# Nanobody variants against a MarR-type protein

A histidine near the end of a helix, just before a glycine-proline turn, marked the binding site on the target, an HTH marR-type domain-containing protein from Actinomycetes. The binder was a 116-residue nanobody. All structures and effects on binding described here were computed predictions, not measurements.

Target sequence: MTPTTPGTRSKSDLDLADTLGHELVRLVRLVNRAKSQVSKQGPDGIERAAYAILFCLIHVGPQRTSKLAEFLHSEISTISRQSSSLVQHGLVERLADPEDGRACLLAPTAEGLRVFEENRKQRNQWLAEVLGDWSDDDRKTLNSLFHRLNDDLEKTSPQFADPASASKAKGA

Starting nanobody: QLQLVESGGGLVQAGGSLRLSCTASGSALMMGWFRQGPGKEREFVAVIYVSVGIAYYVDSVKGRFTISRDNAKNTLYLQMNSLKSEDTAVYYCAARLPGSYDFAYWGKGTRVTVSS

Predicted structure:
């Protein structure tokens, strides 16, 4: 452990953080590769990035295009094009905002919900296979530690806040 | 935390009608009705995004069942018309909060029996 300088962390703390950081980067890379293989079952050539809009709508409920752009950290023009593709393929629909009839909301369709559930089932089957040799205690510990990490990340920085949590905090 | 109380189940003849009610102790993102028939898995019947009123139905009930809500009373309804014997099941009210993909809150259920 290094001598304390104001505002610095110990060397052993930083070494552990480096190890964790490496595993997080690797995990994100592996998950993205697995999602690419599983979610290719989207209808009729819808680009993969457009599915993030569908999943966000399911996660937070019907939303305006501008809000989706905020949640997904994307340009409004990109969200507009991708949402139009989802509408054309029957996964998302447009409707009038009941609180402001001049505004348009995007919402998942029944087919959009079905596609999401199918992808979720496939992901769950994949995770169960990946963890097939793990004990029940190890699986529960992993879930608990991920939950704690996610909570801590959301506390330390607003940009990590779940869109549903951010929406609730602003709208309440 | 969120509590759901169903009512309105009962015995009804095929071709008849019945209305289920579900009173919630608070607000939810999505609410709906699921059912479990004898020896069958639980299946979704109808769900609704509560604030905007967009509803979804399983194919077997389209045109026969209507889900609706009264947001001032936190009450969900299922109007069931043209009932068939295969609609016989325990009907459960369920709710999903923002930030979750799961219906985590469930009522105790109300039985609907359709006699031929």
């Amino acid at each position: 452990m290094t001598p304390t300088t104001p505002g610095t962390r110990s060397k052993s703390d930083l070494d552990l953080a480096d190890t964790l950081g490496h595993e997080l980067v690797r995990l994100v890379r592996l998950v993205n590769r697995a999602k690419s293989q599983v979610s290719k079952q989207g209808p009729d050539g819808i680009e993969r990035a457009a599915y993030a809009i569908l999943f966000c709508l399911i996660h937070v409920g019907p939303q305006r295009t501008s809000k989706l752009a905020e949640f997904l950290h994307s340009e409004i023009s990109t969200i507009s094009r991708q949402s139009s593709s989802l509408v054309q393929h029957g996964l998302v629909e447009r409707l009038a905002d009941p609180e402001d009839g001049r505004a348009c909301l995007l919402a998942p369709t029944a087919e959009g919900l079905r596609v999401f559930e199918e992808n979720r089932k496939q992901r769950n089957q994949w995770l169960a296979e990946v963890l097939g040799d793990w004990s029940d205690d190890d699986r529960k510990t992993l879930n608990s530690l991920f939950h704690r990490l996610n909570d801590d990340l959301e506390k330390t920085s607003p940009q990590f806040a779940d869109p549903a949590s951010a929406s609730k905090a602003k709208g309440a | 935390q969120l509590q759901l109380v169903e009512s309105g189940g009962g015995l009804v003849q095929a071709g008849g009608s019945l209305r289920l009610s579900c009173t919630a102790s608070g607000s939810a993102l999505m609410m709906g009705w699921f059912r479990q028939g004898p020896g069958k898995e639980r299946e979704f019947v109808a769900v609704i995004y509560v604030s905007v009123g967009i509803a979804y139905y399983v194919d077997s009930v389209k045109g026969r069942f209507t889900i609706s809500r009264d947001n001032a009373k936190n009450t969900l309804y299922l109007q069931m018309n043209s009932l068939k014997s295969e609609d016989t099941a325990v009907y459960y009210c369920a709710a999903r909060l923002p930030g979750s993909y799961d219906f985590a809150y469930w009522g105790k259920g109300t039985r609907v029996t359709v006699s031929s």

Residues are numbered sequentially along each chain, not by an antibody scheme. Each mutant was made from the best design so far, called the current lead, and compared with it.

Mutant 1. The nanobody received I to T at position 54 and Y to K at position 101. I54 had rested against target P62 and L95, while Y101 had covered target I58, H59 and F116 and hydrogen-bonded to R120 through its own backbone. Predicted binding was severely impaired, and no reliable pose emerged. Both replacements removed nonpolar surface, a plausible cause, but their effects could not be separated.

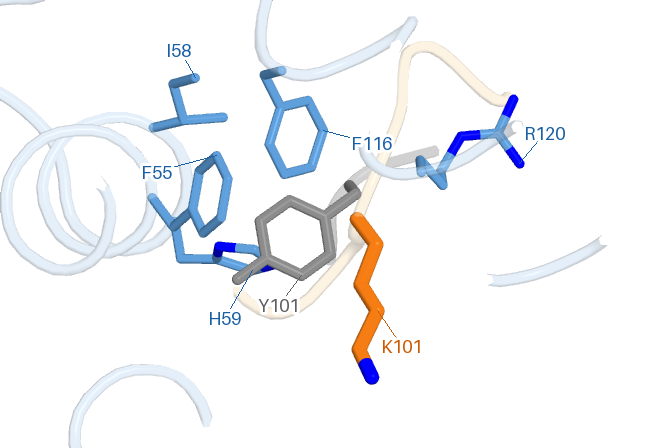
Y to K at position 101 near target I58, H59, F116 and R120, with the old side chain gray, the new one orange and target residues blue. Each close-up shows one of several predicted models, with close polar atoms joined by dashes; the text goes by what most predictions agree on, which may be fewer bonds.

Mutant 2. R to Y at position 96, in CDR3, replaced an arginine that hydrogen-bonded to the backbone of target I58. The mutant looked like a far worse binder than the current lead in the prediction, and its placement was uncertain. A rigid ring probably could not reproduce the reach and hydrogen bonding of arginine.

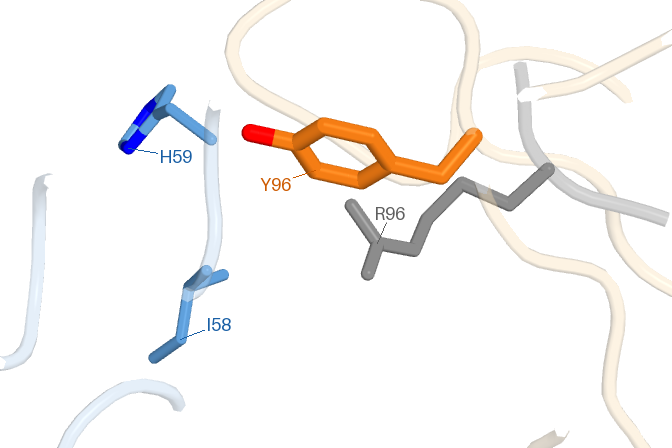
R to Y at position 96, with target I58 and H59.

Mutant 3. L to I at position 29, in CDR1, reshaped a side chain that leaned on target V60. The mutant was predicted to lose much of its affinity and could not be placed with confidence. Since the two residues are equal in size and similarly nonpolar, the position of the branch seemed to matter.

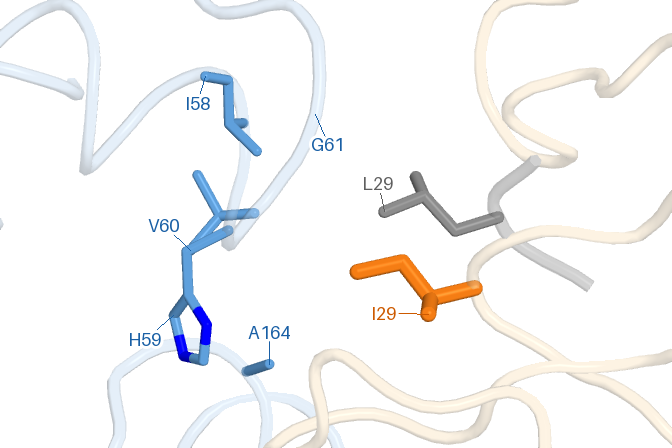
L to I at position 29, with target H59, V60 and G61.

Mutant 4. L to G at position 29 removed the side chain that met target V60. Following this replacement, the nanobody was expected to bind far less tightly, with no dependable pose. Glycine presumably left V60 uncovered and may also have loosened the loop.

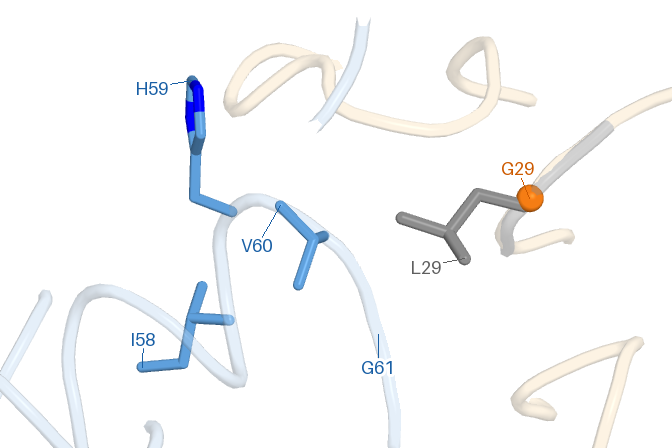
L to G at position 29, overlaid on the current lead's pose, with target V60 and G61.

Mutant 5. V to F at position 52, in CDR2, enlarged a residue lying against target P62 and P98. The prediction was that the nanobody would bind about as well as before, and the replacement was not kept. The ring touched target P62 and L105, apparently trading one nonpolar contact for another.

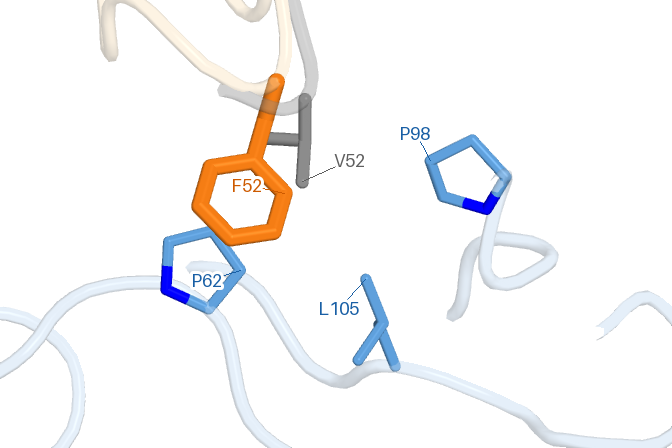
V to F at position 52, with target P62, P98 and L105.

Mutant 6. L to Y at position 29 put an aromatic ring where leucine had touched target V60. Computed binding was greatly impaired, leaving no trustworthy contacts to inspect. Together with the isoleucine and glycine results, this suggested a need for leucine's particular shape.

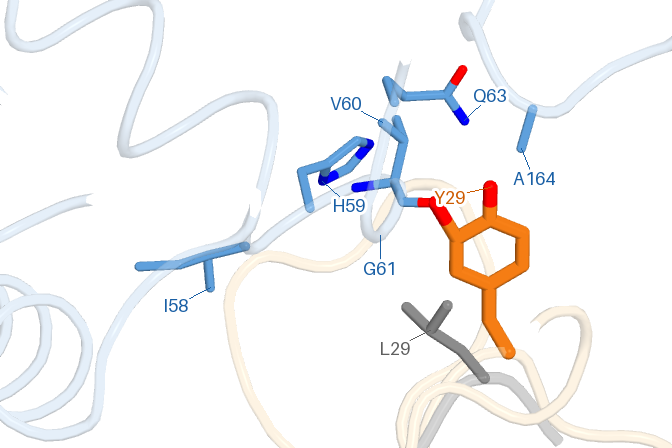
L to Y at position 29, with target V60, G61 and Q63.

Mutant 7. Y to L at position 56, at the far end of CDR2, replaced a tyrosine that lay across target P108, T109, A110 and L113 and hydrogen-bonded to the P108 backbone. As modelled, this looked like a much poorer binder than the current lead, without a well-defined pose. Leucine has neither a flat face nor a hydroxyl, and either loss could have been responsible.

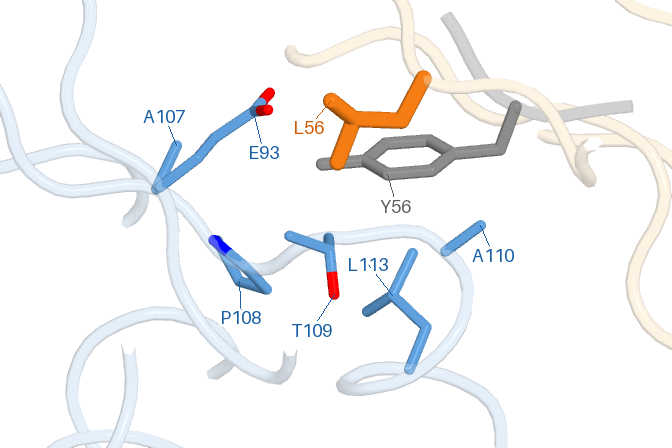
Y to L at position 56, with target P108, T109, A110 and L113.

Mutant 8. Y to W at position 56 offered a larger ring to the same target patch around P108. A large loss of affinity was predicted, and the complex was poorly defined. Aromatic character alone seemed insufficient, perhaps because the indole was too bulky or could not put its donor where the hydroxyl had been.

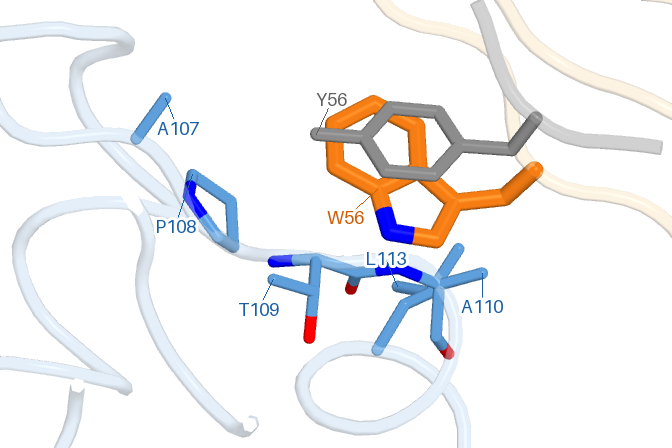
Y to W at position 56, with target P108, T109, A110 and L113.

Mutant 9. R to F at position 96 exchanged the arginine bonded to the backbone of target I58 for a nonpolar ring. After this replacement, the nanobody was expected to bind much more weakly, and no convincing pose was found. As with tyrosine, the likely problem was the loss of a flexible, charged donor suited to the carbonyls at a helix end.

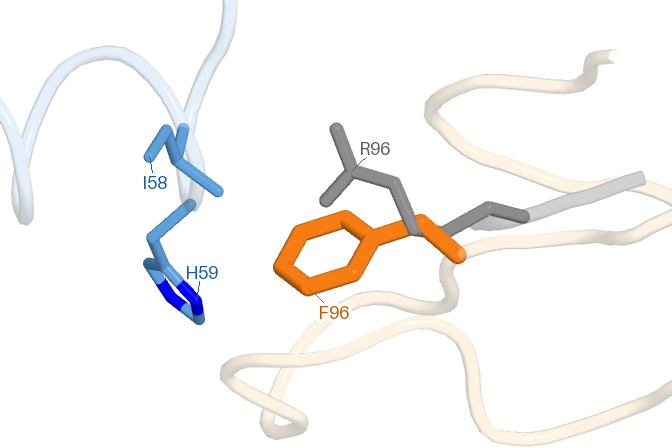
R to F at position 96, with target I58 and H59.

Mutant 10. S to K at position 51 came with G to P at position 99. S51 had no consistent target contact, whereas G99 shared a backbone-to-backbone hydrogen bond with target H59. Given both replacements, the nanobody was predicted to bind better, and it became the current lead. K51 also lacked a steady partner, and P99 only grazed target H59 and D162. However, new hydrogen bonds ran from nanobody Y49 to the target's I58 backbone, from R96 to its H59 backbone, and from Y101 to H59. Proline may have stiffened CDR3 in a useful shape, although neither replacement was tested alone.

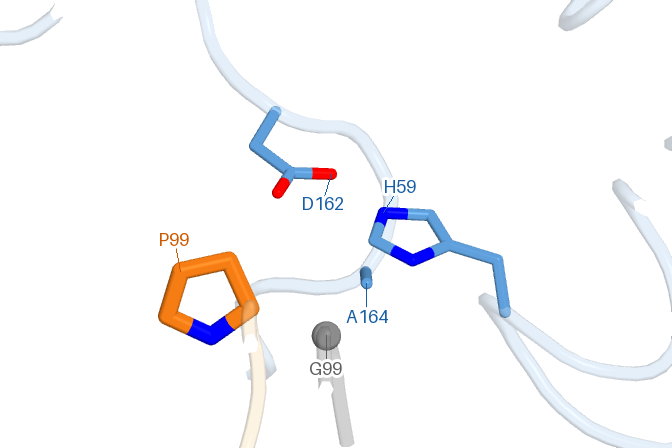
G to P at position 99, with target H59, D162 and A164.

Mutant 11. Y to M at position 56 was paired with R to N at position 96. Y56 had held the target's P108 patch, and R96 had bonded to the backbone of target I58 and H59. Modelled binding was badly impaired, with no credible placement. Methionine lacks the hydroxyl and asparagine is much shorter than arginine, so either could have broken a link to the target backbone.

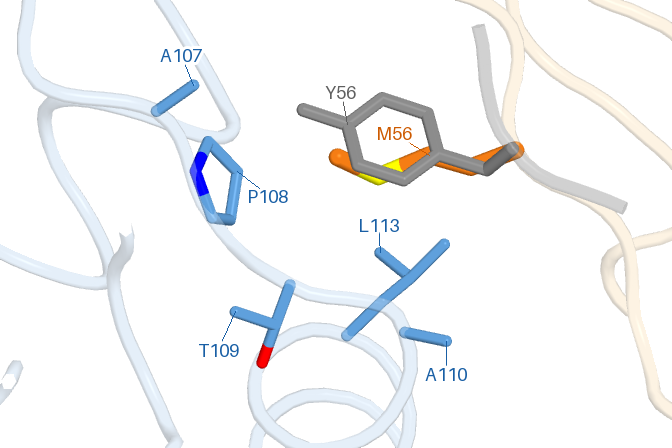
Y to M at position 56, with target P108, T109, A110 and L113.

Mutant 12. Y to T at position 49 was combined with Y to K at position 101. Y49 had covered target G61, P62 and P108 and bonded to the I58 backbone. Y101 had lain against target I58, H59 and F116, with a hydrogen bond to H59. The mutant looked like a far weaker binder in the prediction, and its pose was unreliable. Losing the rings probably removed much of the packing, though the share of each was unclear.

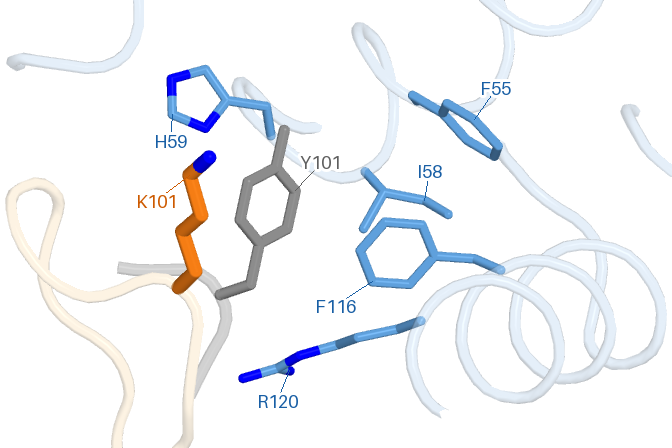
Y to K at position 101, overlaid on the current lead's pose, with target I58, H59 and F116.

Mutant 13. D to Y at position 102 replaced the CDR3 aspartate that formed a salt bridge with target R120. Predicted affinity fell sharply, and the nanobody had no clear placement. A neutral, bulky ring was presumably a poor substitute for the complementary charge.

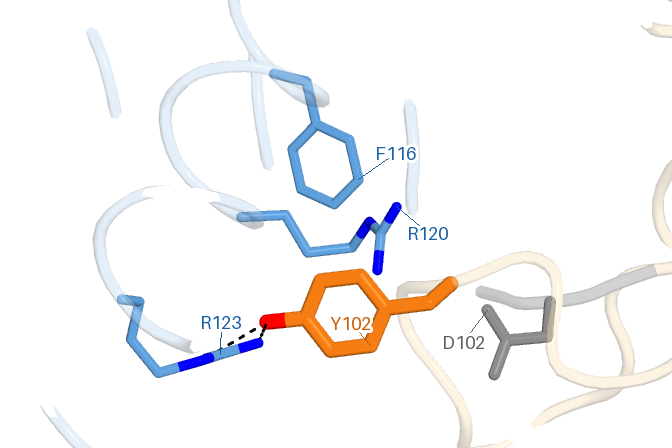
D to Y at position 102, with target F116, R120 and R123.

Mutant 14. Y to F at position 49 removed the hydroxyl from a tyrosine that bonded to the target's I58 backbone and covered G61, P62 and P108. Following this replacement, the nanobody was expected to bind more tightly, and it became the current lead. F49 kept the packing without the hydrogen bond. The ring seemed to be the useful part, while the hydroxyl may not have repaid the cost of leaving water.

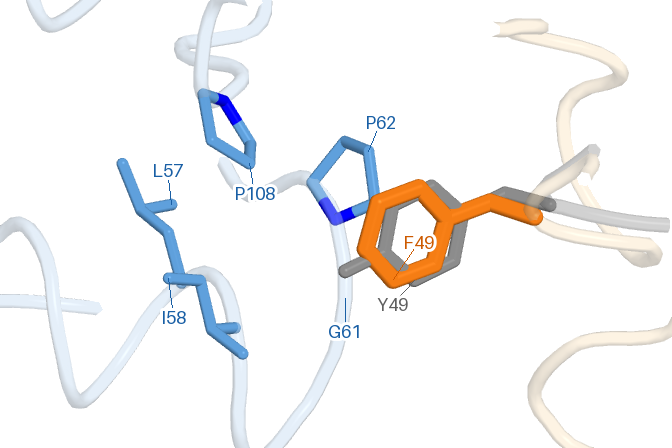
Y to F at position 49, with target I58, G61, P62 and P108.

Mutant 15. S to N at position 27 altered a CDR1 residue with no persistent target contact. With this replacement, the nanobody was predicted to bind much as before, so serine stayed. N27 merely brushed target K168, probably too lightly to matter.

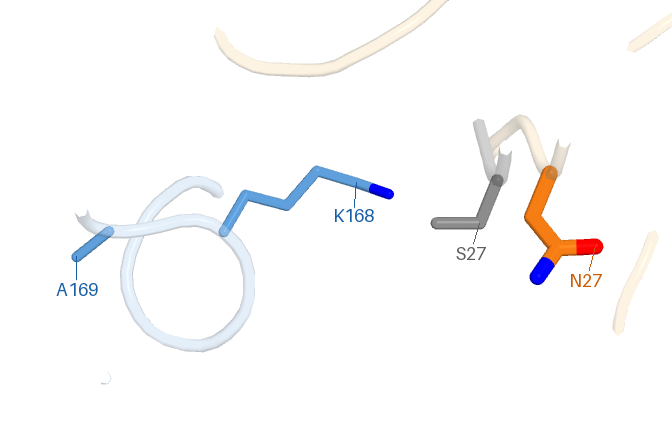
S to N at position 27, with target K168 and A169.

Mutant 16. I to H at position 54 put a polar ring where isoleucine had touched target P62 and L95. Predicted binding improved, making this the current lead. H54 gave up the P62 contact, stayed against L95 and gained a hydrogen bond to target E93. Histidine appeared to suit a strand that presents acidic and nonpolar side chains together.

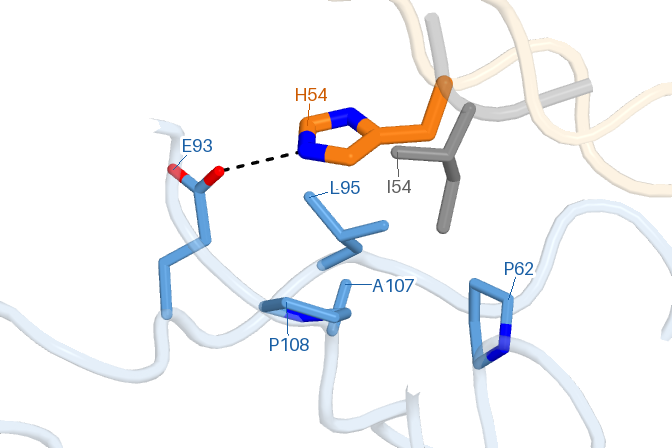
I to H at position 54, with target P62, E93 and L95.

Mutant 17. H to M at position 54 replaced the histidine that bonded to target E93 and rested on L95. In the model this looked like a worse binder than the current lead, and histidine was retained. M54 lay against E93 with no hydrogen bond and no longer met L95, probably a poor match of nonpolar chain and charged partner.

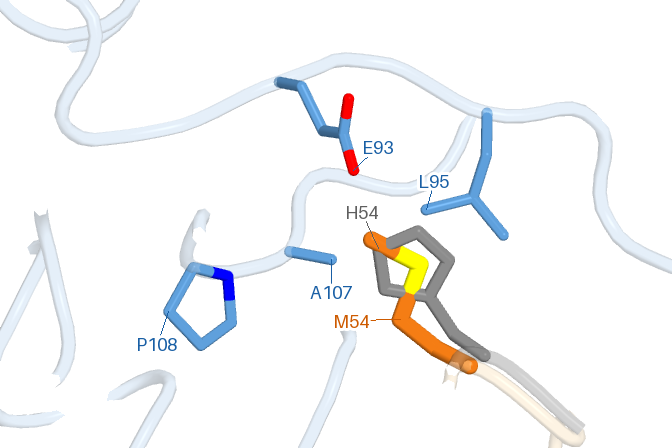
H to M at position 54, with target E93 and L95.

Mutant 18. F to V at position 49 shrank the residue covering target G61, P62 and P108. The mutant was predicted to lose a great deal of affinity and gave no reliable pose. Valine was likely too short to span the two prolines as the ring had.

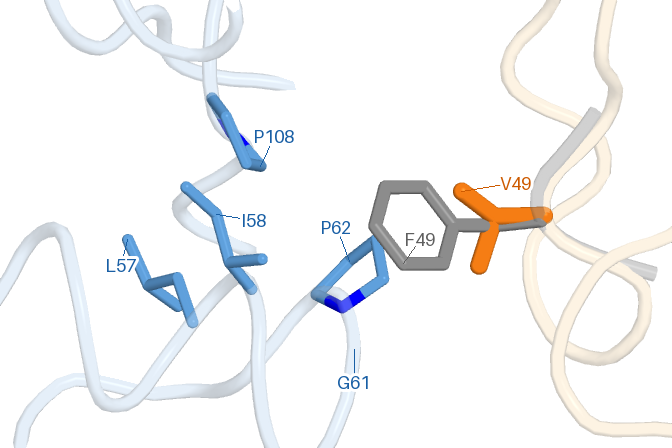
F to V at position 49, overlaid on the current lead's pose, with target G61, P62 and P108.

The best design overall was mutant 16, which carried F49, K51, H54 and P99. It was predicted to bind far better than the starting nanobody, with a confidently modelled interface.

Final nanobody: QLQLVESGGGLVQAGGSLRLSCTASGSALMMGWFRQGPGKEREFVAVIFVKVGHAYYVDSVKGRFTISRDNAKNTLYLQMNSLKSEDTAVYYCAARLPPSYDFAYWGKGTRVTVSS

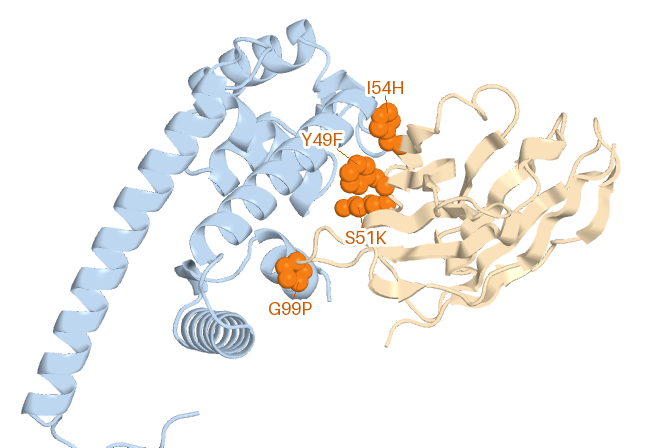
The whole final complex, with the target pale blue, the nanobody pale orange and side chains that differ from the start as orange spheres.

For this target, the predictions favored a binder that surrounded the helix end at H59 and the neighboring prolines with aromatic rings. Nanobody position 49 did best with phenylalanine over target G61, P62 and P108, and position 56 with tyrosine, which both covered target P108 and bonded to its backbone. Y101 against target I58, H59 and F116 also appeared valuable, although it was never replaced alone. Leucine was preferred at position 29, against target V60.

The favored polar partners were nanobody R96 for the target's I58 backbone, D102 for target R120, and H54 for target E93. K51 and P99 were supported only as a pair, and positions 27 and 52 each tolerated the one alternative tried. The predictions argued against reshaping L29, shrinking the ring at 49, putting leucine or tryptophan at 56, and exchanging the charged residues at 96 or 102 for aromatic ones.